Student: What is the starting design, and how does it sit on its target?

Tutor: It is an 84-residue minibinder against an alphaproteobacterial NAD(P)-dependent dehydrogenase of the short-subunit alcohol dehydrogenase family. Every structure here is computed, and changes in binding reflect how a prediction model rates each variant's interface, not measurements.

Student: So these are the sequences.

Target: MHDPLSVPPGRVVIVTGGTRGLGRVIAETFLRARCTVAICGRHAPEALPSANGQVASFHPCDIRQADQARAFVDAVAERHGRLDIVINNAGGSPQADAATASPRFSEAIVALNLLAPLHVAQAANRIMAEQAEGGTIINITSIAAKRASPGTAVYAAAKAGLLSLTRSLAQEWGPKVRVNAITVGLVETEQSELTYGSAATRDAIAASLPLGRMGNGGDVAAAALYLASAGAAYVSGADLAVDGGGERPLFLEIVKQHRRDCAN

Starting binder: MKKLLMKKDNVEIIYDEDEKIYILIYDGDEIEFQYLKTAVQLTITYAQEGGDPKVEAAAKELLKKVDAYIEKYETDKVDPSKLN

Tutor: Yes. The binder's fourth strand lies against target Ser102, Arg104 and Phe105. Its first helix runs along the target loop from Ala90 to Pro94 and ends near target Arg20, Arg42 and His43.

Student: What happens when the binder takes Q41L and Y46V?

Tutor: Predicted binding is weaker. In the first helix, Gln41 rests on target Pro94, and Tyr46 packs against and hydrogen-bonds to target Arg64. The variant has no reliable placement, so its contacts cannot single out either mutation. The starting design remains the baseline, the best so far.

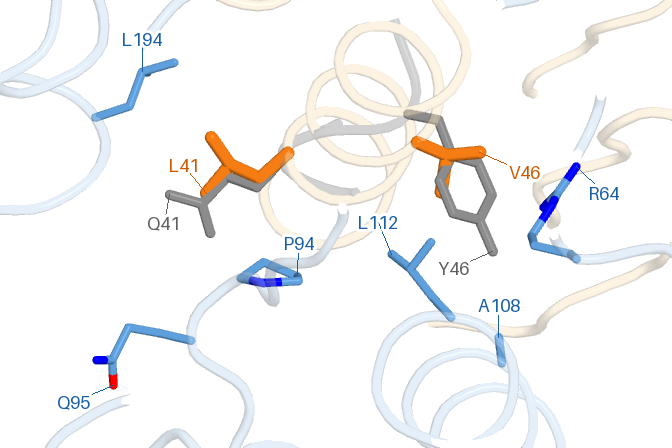
Y46V and Q41L near target Arg64, Pro94 and Leu112, with old side chains gray, new ones orange and target residues blue. The close-ups each come from a single predicted structure, whose polar contacts are dashed; the text counts only contacts that most of the models share.

Student: What about G51N, in the loop after that helix?

Tutor: It is predicted to be beneficial and becomes the baseline. Gly51 only grazes target Thr19 and His43. Asparagine packs against target Thr19 and Pro45, and hydrogen-bonds to Arg20 and the backbone of His43 and Ala44. Its small amide probably suits these polar loops.

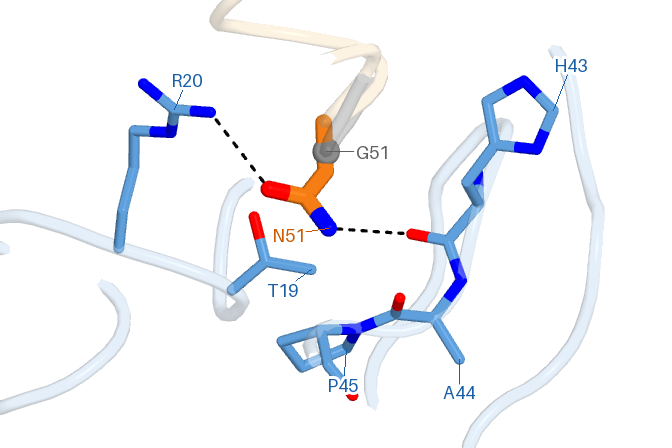
G51N among target Thr19, Arg20, His43, Ala44 and Pro45.

Student: And Y26E, on the third strand?

Tutor: Predicted binding is stronger, so Glu26 stays. The baseline's tyrosine merely brushes target Arg42, whereas glutamate forms a salt bridge with target Arg64. A negative charge plausibly serves this arginine-rich patch better than a loosely placed ring.

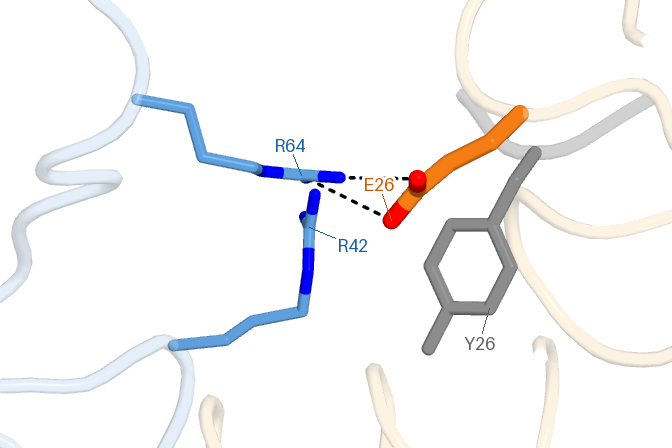
Y26E with target Arg42 and Arg64.

Student: How do G50R and E56K fare together?

Tutor: They are predicted to be strongly deleterious and are dropped. Gly50, ending the first helix, makes backbone hydrogen bonds with target Arg42 and His43; arginine just leans on His43, and the binder sits differently. In the second helix, Lys56 loses glutamate's salt bridge to target Arg20. Crowding or added positive charge could be responsible.

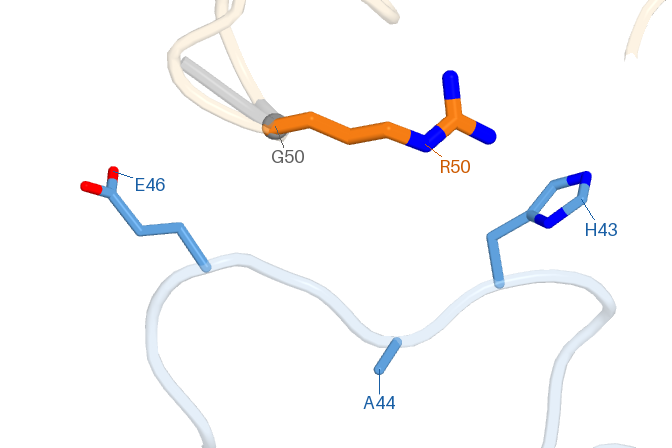
G50R near target His43, Ala44 and Glu46, with the old binder superimposed on the new pose.

Student: What do A47V and Q48M do in the first helix?

Tutor: Predicted binding is much weaker, so the baseline stands. Gln48 packs against and hydrogen-bonds to target Arg20 and Gln191, while methionine, lacking the amide, finds no lasting partner. Position 47 trades a faint touch on target Arg20 for one on Arg42, and Glu26's salt bridge disappears. Losing Gln48 is a plausible cause, though it is not tested alone.

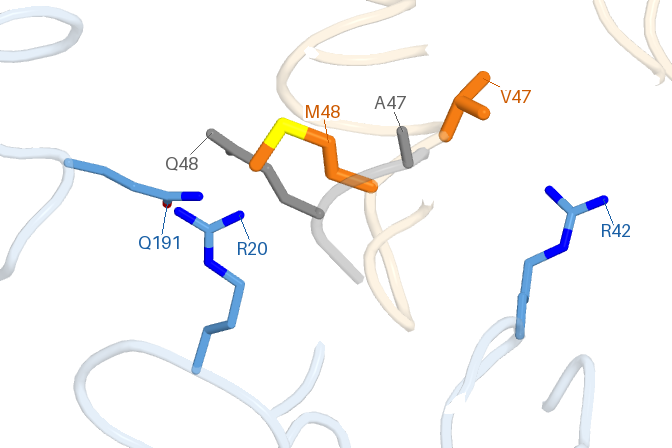
Q48M and A47V with target Arg20, Arg42 and Gln191.

Student: Suppose Q41L is paired with F33Y?

Tutor: That pair is predicted to be highly deleterious and is discarded. Phe33, on the fourth strand, packs against target Phe105, and Gln41 against target Pro94, but the variant cannot be placed with confidence. Leu41 appears in both variants with this problem, which is suggestive without proving it the cause.

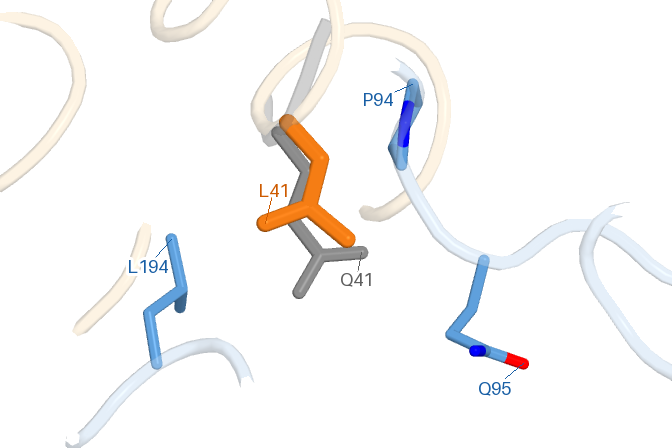
Q41L near target Pro94, Gln95 and Leu194.

Student: What about T45V, in the first helix?

Tutor: This mutation gives stronger predicted binding and joins the baseline. Threonine rests on target Gly92; valine reaches Ser93 too. Replacing a hydroxyl with a methyl keeps the shape and probably suits close packing against this loop.

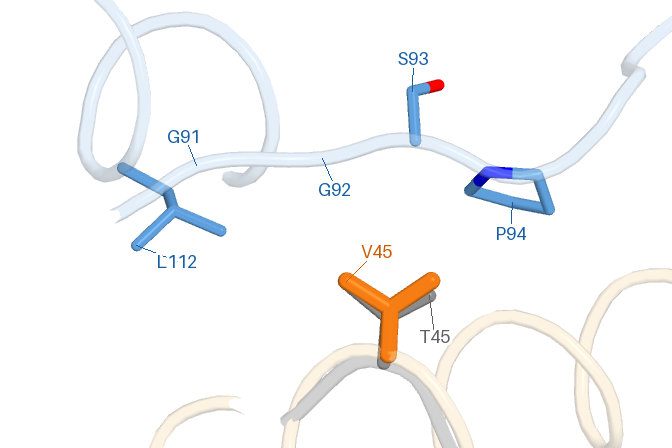
T45V beside target Gly92, Ser93 and Pro94.

Student: And Q41H with D52Q?

Tutor: Predicted binding is far weaker, and neither is kept. His41 still meets target Pro94. Loop residue Gln52 retains aspartate's contact with target His43 and adds Arg42. These contacts don't explain the drop, although removing a negative charge near arginine might contribute.

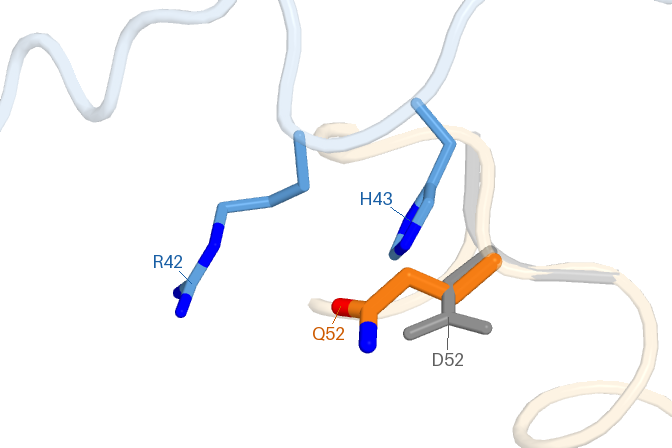
D52Q with target Arg42 and His43.

Student: How does E26D with Q48G turn out?

Tutor: It is predicted to be strongly deleterious, leaving the baseline unchanged. The shorter Asp26 abandons target Arg64 for Arg42 and His43, while binder Asp27 loses its own salt bridge to Arg42. Gly48 keeps none of glutamine's contacts with target Arg20 and Gln191. Either mutation could matter.

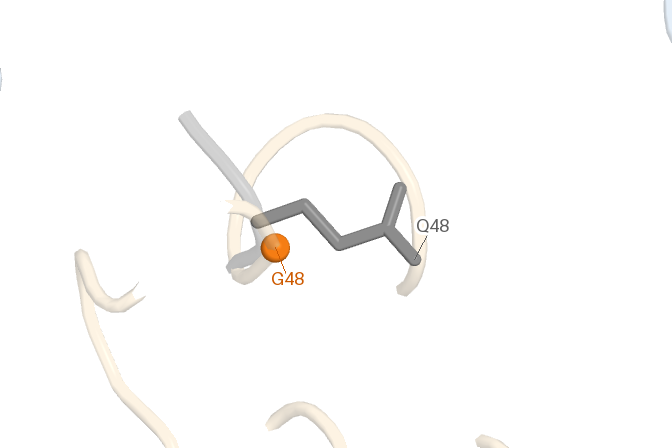
Q48G, with the old binder superimposed on the new pose and no target residue near enough to draw.

Student: What comes of Y46F and P53K?

Tutor: Together they are predicted to be beneficial, and both carry forward. Tyr46 packs on target Arg64, whereas phenylalanine lightly touches Arg64, Ala108 and Leu112. In the second helix, Pro53 has no stable contact and lysine only skims target Arg20. Binder Thr38 also slips off target Phe105, so the contacts offer no clear reason for the gain.

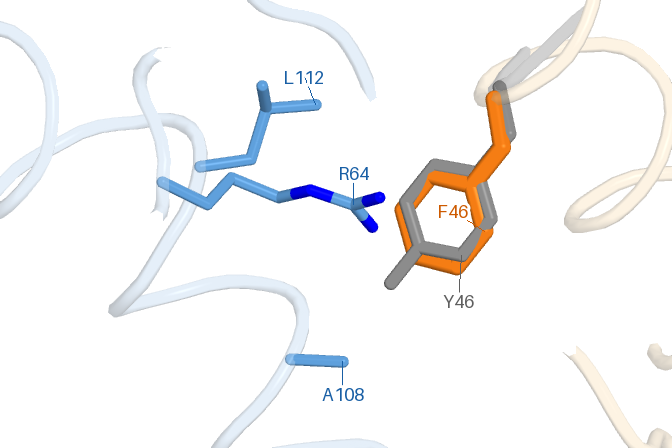
Y46F with target Arg64, Ala108 and Leu112.

Student: And Q41G with E49V, both in the first helix?

Tutor: Predicted binding is stronger, making this the baseline. Gly41 retains only a trace of the contact with target Pro94. Glu49 packs on target Ala90 and Leu112, valine on Leu112 alone, and binder Thr38 regains target Phe105. Removing a charge beside leucine may help, as may freeing space at position 41, but their effects cannot be separated.

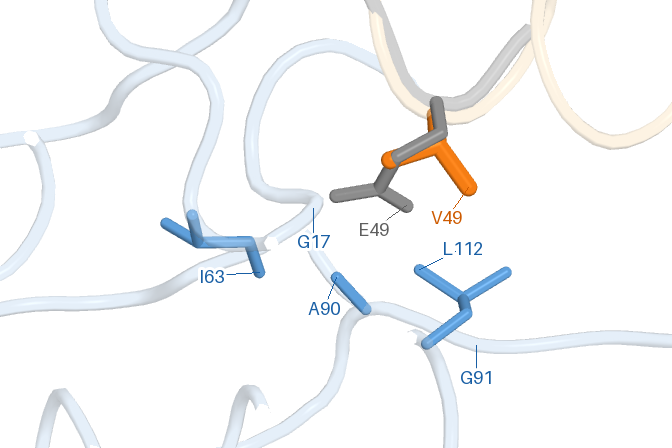
E49V near target Ala90, Gly91 and Leu112.

Student: What happens with E32R and E56T?

Tutor: The pair is predicted to be deleterious and is set aside. On the fourth strand, Arg32 preserves the backbone hydrogen bond to target Ser102, though it brings positive charge near Arg104. Thr56 loses the salt bridge to target Arg20, and binder Gln48 and Asn51 lose hydrogen bonds to that arginine too. Glu56 may help hold it in position.

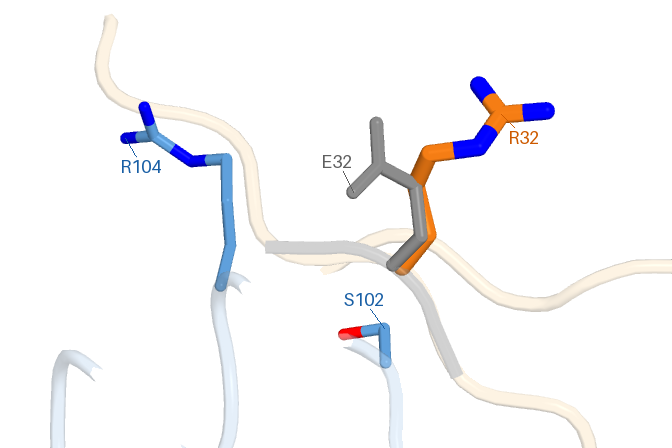
E32R with target Ser102 and Arg104.

Student: How about I31Q and L42Q?

Tutor: Predicted binding is weaker, so the baseline holds. Ile31, on the fourth strand, packs against target Arg104 and Phe105; glutamine keeps only Arg104. In the first helix, Gln42 still meets target Pro94 and Phe105 as leucine does, but Thr38 loses Phe105. Polar amides probably suit this hydrophobic patch poorly.

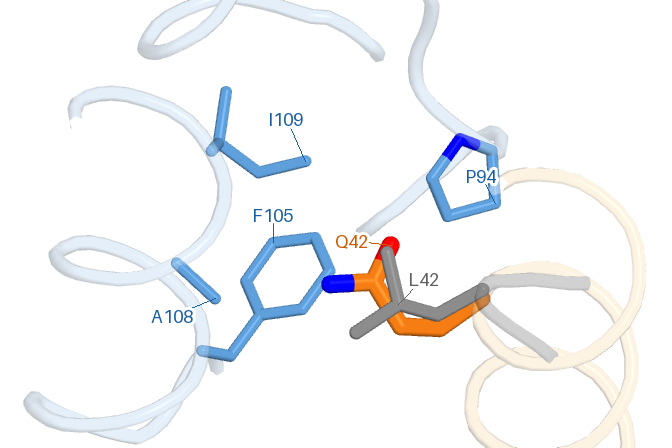
L42Q among target Pro94, Phe105, Ala108 and Ile109.

Student: And N10W, in a binder loop?

Tutor: Predicted binding is much weaker, and the mutation is dropped. Asn10 hardly reaches target Arg42, yet with tryptophan no dependable pose emerges. The bulky ring may disturb the loop or its approach to the target, but the contacts cannot establish that.

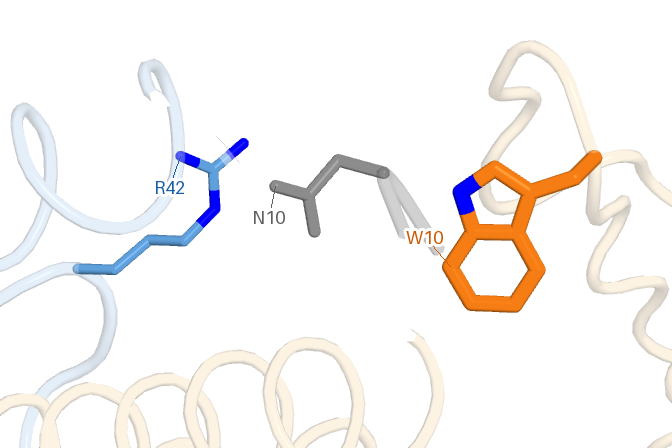
N10W near target Arg42, with the variant superimposed on the earlier design's pose.

Student: Which design is best overall?

Tutor: The one carrying Y26E, Q41G, T45V, Y46F, E49V, G51N and P53K. Its predicted binding is far stronger than the starting design's, and its interface is modelled with confidence.

Final binder: MKKLLMKKDNVEIIYDEDEKIYILIEDGDEIEFQYLKTAVGLTIVFAQVGNDKKVEAAAKELLKKVDAYIEKYETDKVDPSKLN

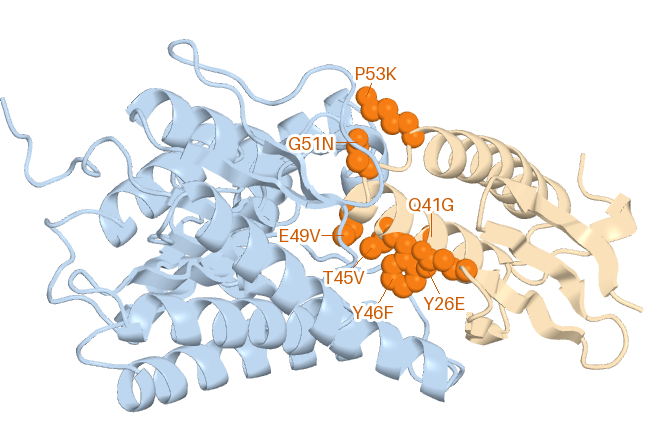
The final complex, with the target pale blue, the binder pale orange and side chains differing from the start as orange spheres.

Student: So what does this target want from a binder?

Tutor: The predictions favor a hydrophobic middle: binder Ile31, Phe33 and Leu42 around target Phe105, Val45 on target Gly92 and Ser93, and Phe46 and Val49 against target Leu112. They favor acidic side chains at binder positions 26, 27 and 56, facing target Arg64, Arg42 and Arg20 respectively. Binder Gln48 and Asn51 supply amides for hydrogen bonding, while Gly50 bonds backbone to backbone.

They disfavor tryptophan at binder position 10. Less certainly, because these mutations come in pairs, they argue against leucine or histidine at 41, polar replacements at 31 and 42, and giving up Gln48, Gly50 or Glu56.